# Designing an antibody Fv against a stress-response A/B barrel domain-containing protein

Target sequence: MIRHIVFFTAKDEAGIDQIVEGLSILTSIPYARRLEIALNRKSDQLGNDIDVVVYGEFDSESDLAAYKSHDLYREAIRRVRPLRELRLAADYEPSTDVHFAGTSGVGQIARPRRPPGRG

Starting Fv, numbered sequentially along each chain: VH: QVQLQQSGPRLVRPSQTLSLTCAISGDSLNKIFYVSSWIRQSPSRGLEWLGRTLGYFTTFNDYAVSVKSRITVNPDTSRNQFTLQLNSVTPEDTALYYCARTNTGNGYSVHHFEYWGQGTLVTVSS VL: QSALTQPASVSGSPGQSITISCTGTSSDVKNINYVSWYQQHPDKAPKVLLYENSKRPSGVSSRFSGSKSGNTASLTISGLQAEDQADYHCSSYEPSGLAVFGGGTKLTVL

A model of the two together, with the target as the first chain:
């Protein structure tokens, strides 16, 4: 199971609905076990910069690759690129990306790489 | 209430084009996350999905391999309807034809055919 | 042939429970992730009973339930009634996006 998460920020707040409309065609692409487009609830106290979230679940790398190579995926990019400022993506397998090592009472956590601030 | 109303001829001669129309009431053809499909049913093949249009999104359509060379599904936004055209029909195309709509908002593979038209029995015969 | 296999017919008496199976073939369906079930009365369009394996749309009786184990989905009808006599179809999607239907099951209420 691969979890595919993409965050978007809009160049202009008025464009957020158009970003959702452009991304909506992603849910018509096959290969995803599940694919959702949602607005950020903006309820976190520490950071609320993200406007739109795409969440996908894929059984395999080949399914994710087929999804990304689909003509509708390219069309979604074409519609959204002029409207969005930031696009951040992460792909992970929940059971393999973070683990504790050692038994001395100190665990090791492999941290995901974080991009520099929004630029 | 969302309703799908089908229309079109019931008898078509071999080698001609089968044309059916599905009119949507109570909702918009262009509602986001919704896609429109044609499905047919025969005693020998059961229910068979033929193709879909993504009306409000784009001109992209997907068609079943068995009919891909002969089928066109077209949205008509001004009439809030979509059509099926199946060229070069043979008696094997005799079937009960349905239009249907589905919400893909949680991904394509999770969804079901939520709304169905009443069905149109099309006979292909000399 | 269909990528989803259903029994051609099943029967039961009023008040009984019956189960209809839907099994994916290994050659065309890698994994049945989500299955939908449709009821079709004579001369009527199919009507969705269950989606996402076990979810019921509003207005569908709780007598209809669904489950999935491995590559087989099941529709169970409890408290069988005469009006349940109909054809039942399962449906799923191949990874390429092709919707597939089972061959259908005729339920006879005795």
């Amino acid at each position: 199971m691969i979890r595919h998460i993409v965050f978007f920020t809009a160049k202009d707040e008025a464009g957020i609905d158009q970003i959702v409309e452009g991304l909506s065609i992603l849910t018509s692409i096959p290969y995803a076990r599940r694919l959702e487009i949602a607005l950020n609830r903006k309820s976190d106290q520490l950071g609320n910069d993200i406007d739109v979230v795409v969440y996908g679940e894929f059984d395999s790398e080949s399914d994710l690759a087929a999804y990304k190579s689909h003509d509708l995926y390219r069309e979604a990019i074409r519609r959204v690129r002029p409207l969005r400022e930031l696009r951040l993506a992460a792909d992970y397998e929940p059971s393999t990306d973070v683990h504790f090592a050692g038994t001395s009472g100190v665990g090791q956590i492999a941290r995901p790489r974080r991009p520099p601030g929004r630029g | 209430q969302v309703q799908l109303q089908q229309s079109g001829p019931r008898l078509v001669r071999p080698s001609q084009t089968l044309s059916l129309t599905c009119a949507i009431s109570g909702d918009s053809l262009n509602k986001i996350f919704y896609v429109s499909s044609w499905i047919r049913q025969s005693p020998s093949r059961g229910l068979e999905w033929l193709g879909r249009t993504l009306g409000y999104f784009t001109t992209f359509n997907d068609y079943a391999v068995s009919v891909k060379s002969r089928i066109t599904v077209n949205p008509d936004t001004s009439r809030n309807q979509f059509t099926l055209q199946l060229n070069s029909v043979t008696p094997e195309d005799t079937a009960l034809y349905y239009c249907a709509r589905t919400n893909t908002g949680n991904g394509y593979s999770v969804h079901h055919f939520e709304y169905w038209g009443q069905g149109t029995l099309v006979t292909v015969s000399s | 042939q269909s990528a989803l296999t259903q029994p051609a017919s099943v029967s039961g008496s009023p008040g009984q429970s019956i189960t209809i199976s839907c099994t994916g073939t290994s050659s065309d369906v890698k994994n049945i992730n989500y299955v939908s079930w449709y009821q079709q009365h004579p001369d009527k369009a199919p009507k969705v009973l269950l989606y996402e394996n076990s979810k019921r749309p509003s207005g569908v009786s709780s007598r209809f339930s669904g489950s999935k184990s491995g590559n087989t989905a099941s529709l169970t009808i409890s408290g069988l009634q005469a009006e349940d006599q109909a054809d039942y179809h399962c449906s799923s999607y191949e990874p390429s996006g092709l919707a597939v239907f089972g061959g259908g099951t005729k339920l006879t209420v005795l």

Every structure and binding effect described here is computed rather than measured.

## CDR-H3 and neighboring loops

What do heavy-chain Tyr56Ser, Thr104Tyr, Tyr108Ser and Ser109Val do together?

Predicted affinity falls sharply. Originally, heavy-chain Thr104 hydrogen-bonds to target Thr27, Tyr108 rests against target Ser28 and Pro30, and Ser109 bonds to the backbone of target Ala32. The mutant cannot be placed reliably, so disruption of these contacts is only a plausible cause.

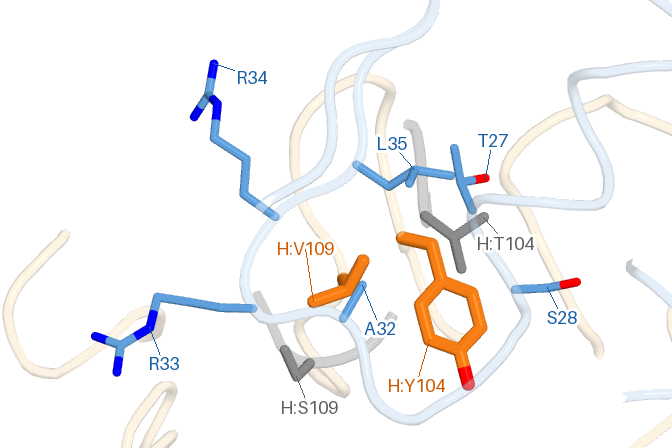
Heavy-chain Thr104Tyr and Ser109Val, with old side chains gray, new ones orange, and target residues including Thr27 and Ala32 blue. Dashes in these pictures mark polar contacts in a single prediction; the text counts only contacts that most of the models share.

How does heavy-chain Ser109Arg fare with light-chain Tyr34Pro?

Predicted binding is essentially unchanged. The arginine bonds to the backbone of target Ile29 instead of Ala32 and lies against Pro30, Ala32 and Arg33. This may offset the light-chain tyrosine's lost contact with target Arg33 and the backbone bonds broken as the binder shifts.

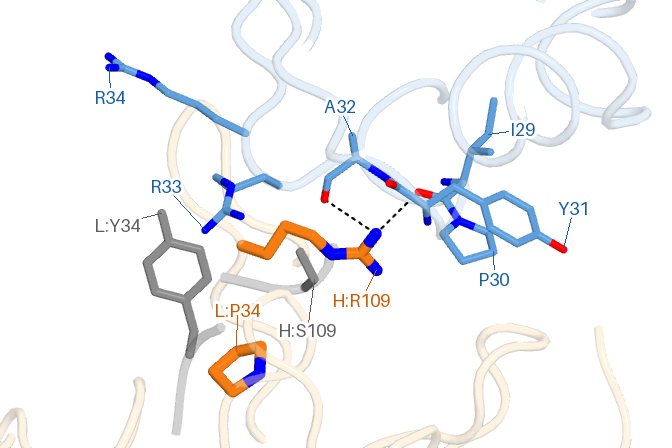
Heavy-chain Ser109Arg and light-chain Tyr34Pro near target Ile29, Pro30 and Arg33.

What follows from heavy-chain Tyr56Ala and Phe57Tyr?

Predicted affinity stays about level. Heavy-chain Tyr56 only grazes the target, so alanine gives up little. The new Tyr57 keeps phenylalanine's contacts with target Ile25 and Arg79 and adds packing against Glu21 and Arg79, without evident net benefit.

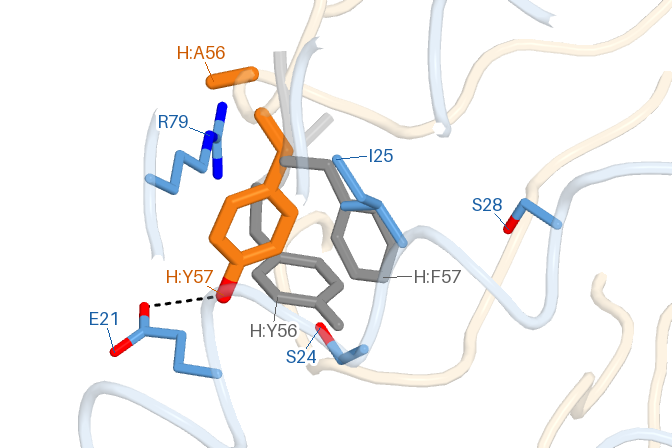
Heavy-chain Phe57Tyr and Tyr56Ala near target Glu21, Ile25 and Arg79.

What about heavy-chain Tyr34Leu, Phe60Tyr, Thr104His and Tyr108Arg?

This mutant is predicted to weaken binding greatly. It alters residues that touch target Thr27, Ser28 and Pro30, as well as the helix at Asp71, Leu72 and Glu75. No dependable structure emerges to show which change matters.

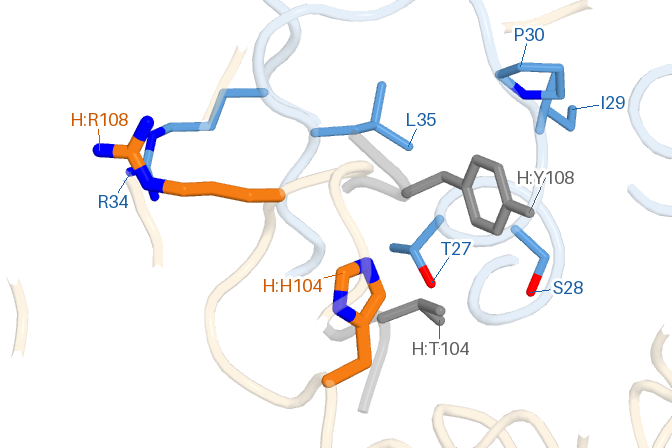
Heavy-chain Tyr108Arg and Thr104His, overlaid on the earlier pose, near target Thr27 and Pro30.

How do heavy-chain Phe57Val, Thr104Asn and Val110Asp combine with light-chain Asn33Asp?

Predicted binding is reduced. Heavy-chain Val57 still touches target Ile25 but loses the backbone bond to Arg79, while heavy-chain Asn104 moves a hydrogen bond from target Thr27 to Ser28. Light-chain Asp33 gains a salt bridge to target Arg33, but replaces a hydrogen bond to Asp59 with likely charge repulsion.

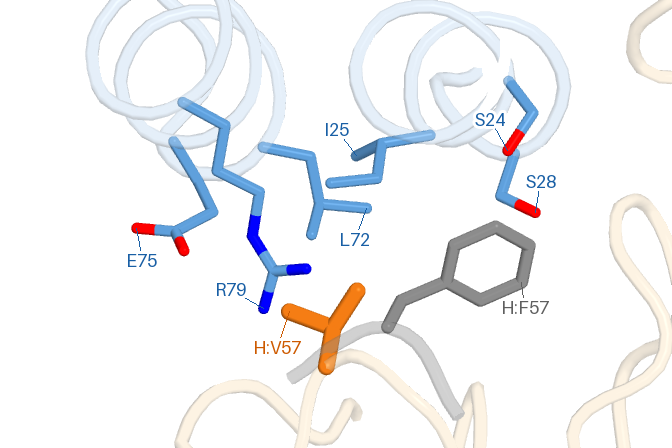
Heavy-chain Phe57Val near target Ile25 and Arg79.

What happens with heavy-chain Thr104Gly, Asn106Gln and Tyr108Arg plus light-chain Tyr93Phe?

Predicted affinity falls steeply, and the starting design remains the best so far. The three original heavy-chain residues bond through their backbones to target Thr27 or Leu35. Replacing them may reshape the loop, though the mutant's placement is too uncertain to tell.

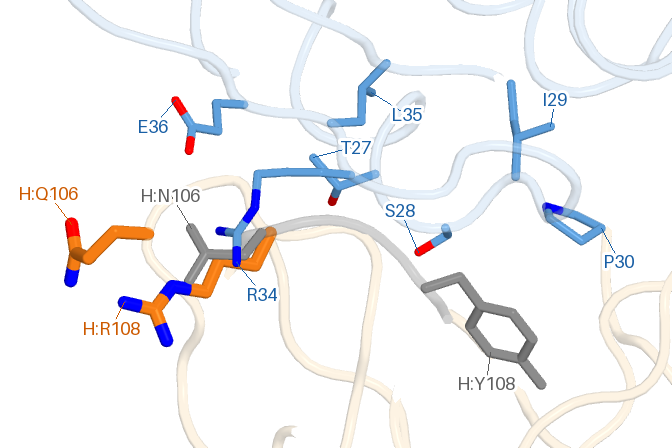
Heavy-chain Tyr108Arg and Asn106Gln, overlaid on the earlier pose, near target Thr27, Pro30 and Leu35.

## CDR-H2, CDR-H3 and the target's helices and strand

What is the effect of heavy-chain Phe60Tyr and Val110Gly?

Predicted binding is improved, and both mutations carry forward. The tyrosine keeps its ring against target Asp71 and Leu72, leaves Glu75, and gains packing and a hydrogen bond at His70. The glycine makes no lasting contact but may let CDR-H3 resettle. Heavy-chain Asn106, Gly107 and His111 gain bonds to target Ile37, Arg34 and Thr27, respectively, as some earlier backbone bonds to Thr27 and Leu35 disappear. Either mutation could supply the benefit.

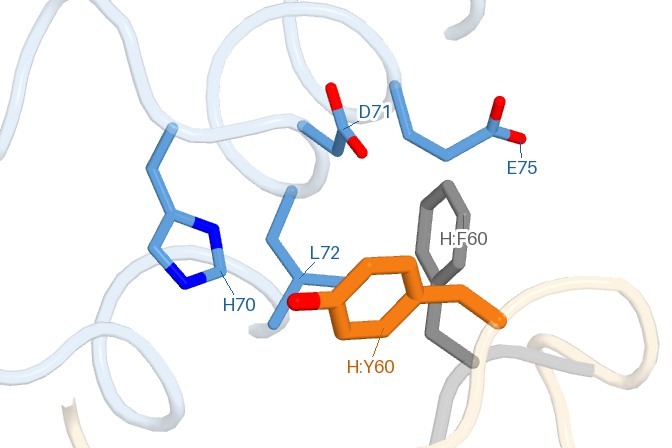
Heavy-chain Phe60Tyr near target His70, Asp71 and Leu72.

On this background, what do heavy-chain Tyr56Phe and Gly107Ser do with light-chain Pro95Ser and Ser96Gly?

They are predicted to weaken binding severely, leaving no trustworthy pose. Heavy-chain Gly107 bonds through its backbone to target Arg34 and Leu35, where a side chain may fit poorly. Losing light-chain Pro95, which sits against target Tyr31, could also loosen CDR-L3.

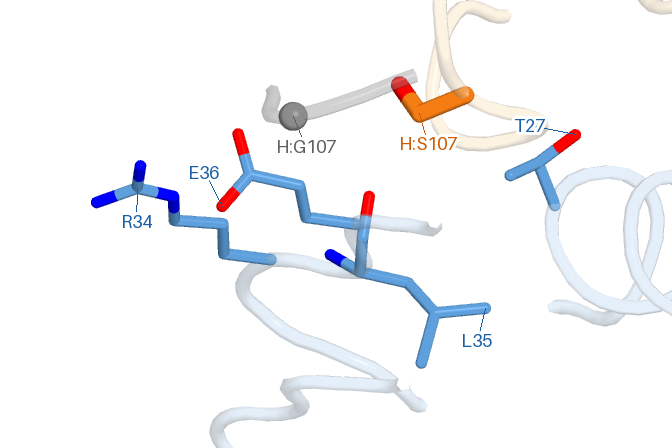
Heavy-chain Gly107Ser, overlaid on the earlier pose, near target Arg34 and Leu35.

How does a mutant with heavy-chain Phe33Tyr, Arg52Tyr, Phe57Asn and Tyr60Asn perform?

Predicted binding is greatly reduced. Beforehand, heavy-chain Phe33 nestles against target Ser24, Thr27 and Ile37, Arg52 bonds to the backbone of target Ser28, and Tyr60 covers target His70 to Leu72. Several anchors change at once, and no reliable model shows what survives.

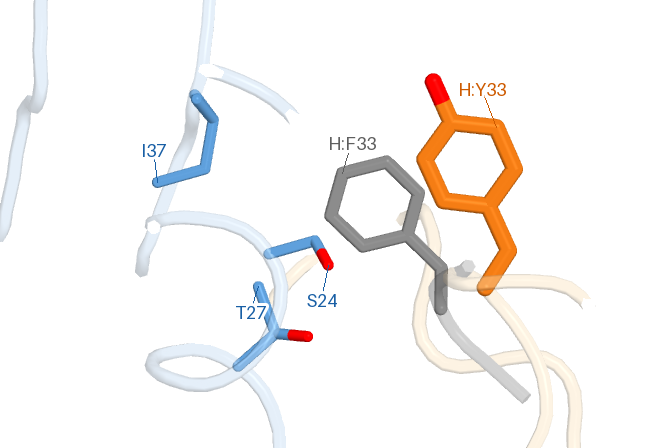
Heavy-chain Phe33Tyr, overlaid on the earlier pose, near target Ser24, Thr27 and Ile37.

What comes of pairing heavy-chain Thr104Asn with light-chain Asn31Arg?

Predicted affinity falls. The new asparagine's side chain bonds to target Ser28 rather than Thr27, although its backbone holds Thr27, and the arginine finds no stable partner. Heavy-chain Asn106 and Gly107 lose their bonds to target Ile37 and Arg34, suggesting a disturbance along CDR-H3.

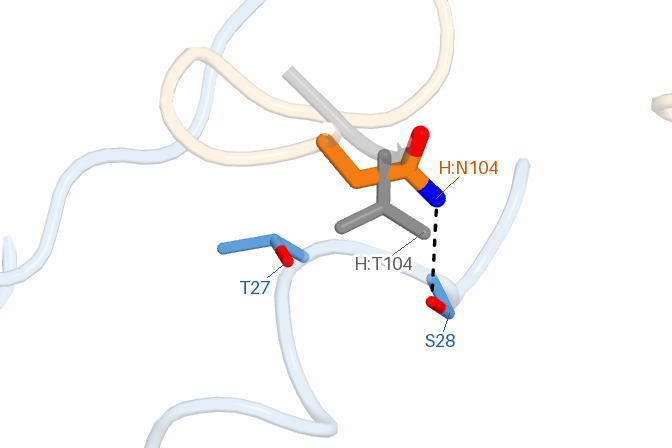
Heavy-chain Thr104Asn near target Thr27 and Ser28.

What about heavy-chain Gly107Ile and Ser109Asn?

A large fall in predicted affinity follows. Isoleucine leans on target Arg34 but lacks glycine's backbone bonds to Arg34 and Leu35. Asparagine bonds to the target backbone at Ile29 instead of Ala32 and Arg33. Added bulk seems a poor substitute for close hydrogen bonding along this strand.

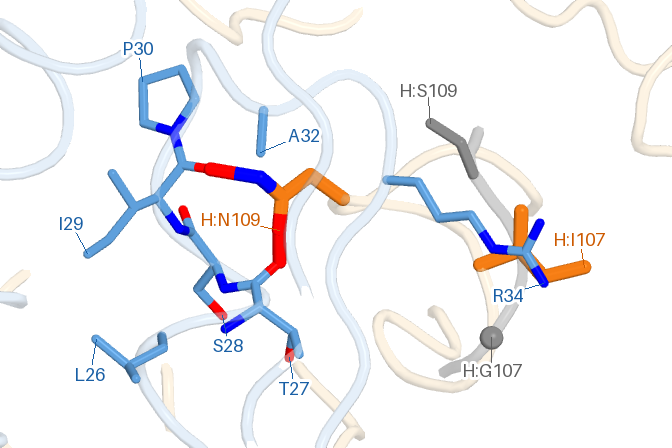
Heavy-chain Ser109Asn and Gly107Ile near target Ile29, Ala32 and Arg34, with the old binder overlaid on the new pose.

How do heavy-chain Phe33Tyr, Tyr56Ile and Thr104Gln fare alongside light-chain Ser96Met?

Predicted binding is sharply reduced. Heavy-chain Tyr33 touches target Glu21 and Ser24, abandoning Thr27 and Ile37, and heavy-chain Gln104 disengages. The binder shifts and CDR-H3 pairs differently with the target strand. The methionine's contacts with target Pro30 and Tyr31 apparently cannot compensate.

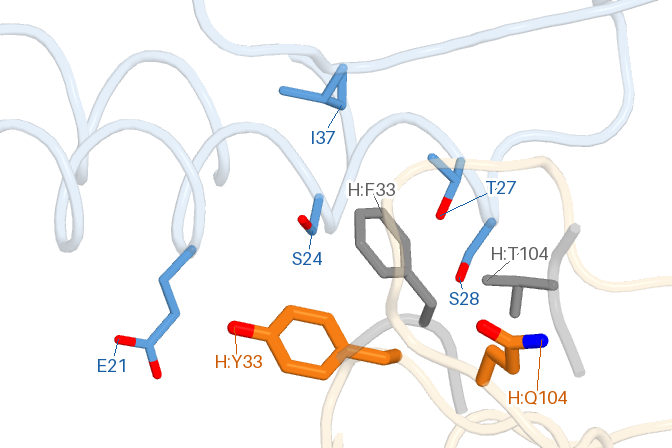
Heavy-chain Phe33Tyr and Thr104Gln near target Glu21, Ser24, Thr27 and Ile37.

## The helix around target Ile25 and the light-chain edge

What results from heavy-chain Phe57Val and Thr104Ser with light-chain Ser96Asp?

The combination is predicted to weaken binding. Valine gains packing against target Ile25, while aspartate, like its predecessor, only brushes Pro30 and Tyr31. Heavy-chain Ser104 still bonds to target Thr27, yet CDR-H3 loses bonds to Ile37 and Arg34. Threonine's methyl group may help position the loop.

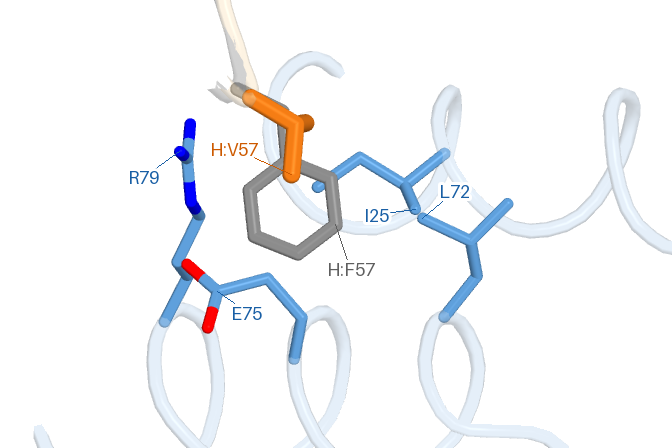
Heavy-chain Phe57Val near target Ile25, Glu75 and Arg79.

And if heavy-chain Phe57Val comes with light-chain Lys30Gly and Asn31Arg?

Predicted affinity rises, making this the best design so far. Where phenylalanine skims target Glu75 and Arg79, valine settles against Ile25 and Glu75. Light-chain position 31, previously unengaged, forms a salt bridge with target Asp63, while position 30 stays out of contact. Both Phe57Val and Asn31Arg appear in earlier setbacks, so keeping heavy-chain Thr104 or adding the flexible glycine may make the difference.

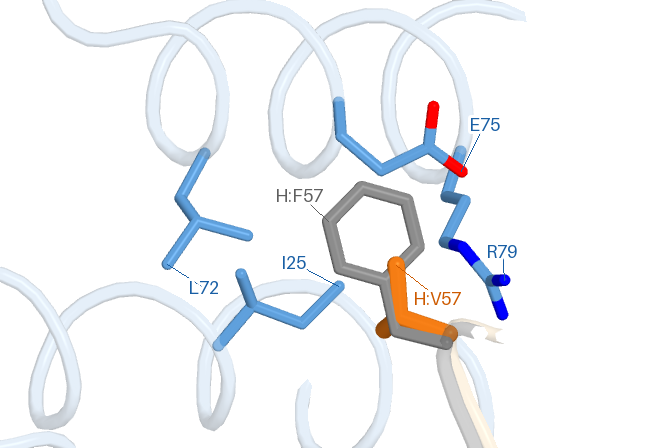
Heavy-chain Phe57Val near target Ile25, Leu72 and Glu75.

What do heavy-chain Ile32Pro, Leu54Ile and Glu114Asp do with light-chain Glu94Ile?

They are predicted to strengthen binding, and all are kept. Heavy-chain Pro32 touches target Glu21 and Ser24 more lightly than isoleucine does, Ile54 preserves contact with target Leu72, and Asp114 remains unengaged. Light-chain position 94 still only grazes target Pro30. Heavy-chain Arg52 gains packing against target Ser28, but the contacts do not clearly explain the improvement.

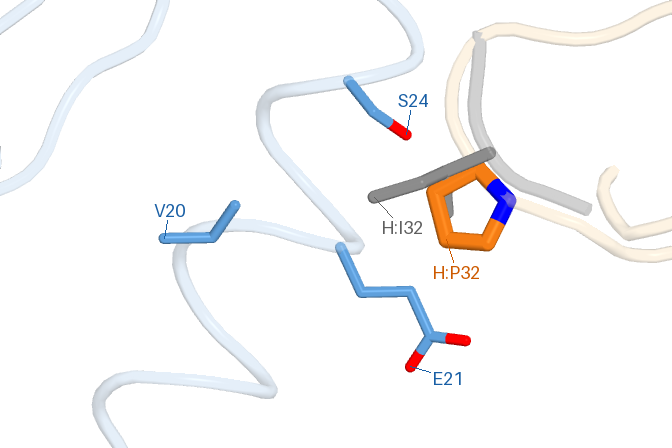
Heavy-chain Ile32Pro near target Val20, Glu21 and Ser24.

## The whole interface

This last mutant is the overall best, with a confidently modelled interface and predicted binding greatly improved over the start. It carries heavy-chain Ile32Pro, Leu54Ile, Phe57Val, Phe60Tyr, Val110Gly and Glu114Asp, plus light-chain Lys30Gly, Asn31Arg and Glu94Ile.

Final sequence: VH: QVQLQQSGPRLVRPSQTLSLTCAISGDSLNKPFYVSSWIRQSPSRGLEWLGRTIGYVTTYNDYAVSVKSRITVNPDTSRNQFTLQLNSVTPEDTALYYCARTNTGNGYSGHHFDYWGQGTLVTVSS VL: QSALTQPASVSGSPGQSITISCTGTSSDVGRINYVSWYQQHPDKAPKVLLYENSKRPSGVSSRFSGSKSGNTASLTISGLQAEDQADYHCSSYIPSGLAVFGGGTKLTVL

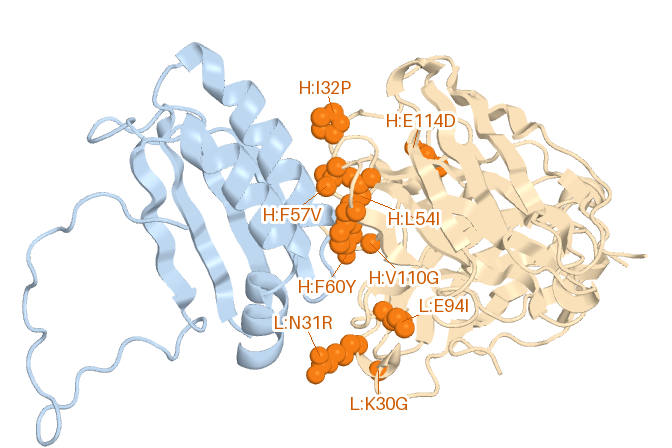
The final complex, with the target pale blue, the binder pale orange and side chains that differ from the start as orange spheres.

Because mutations always come in groups, preferences at single positions are inferences. The predictions favor a CDR-H3 that hydrogen-bonds closely along target Ala32 to Ile37, using heavy-chain Gly107 flanked by small polar Asn106 and Ser109, while heavy-chain Thr104 and His111 hold target Thr27.

Elsewhere on the heavy chain, they favor phenylalanine at 33 against target Thr27 and Ile37, arginine at 52 for target Ser28, aliphatic residues at 54 and 57 against target Leu72 and Ile25, and tyrosine at 60 for target His70. On the light chain, a positive side chain at 31 can pair with target Asp63.

The predictions argue against replacing heavy-chain Thr104, adding a side chain at heavy-chain Gly107, putting a hydroxyl on heavy-chain Phe33, or placing negative charge beside target Asp59.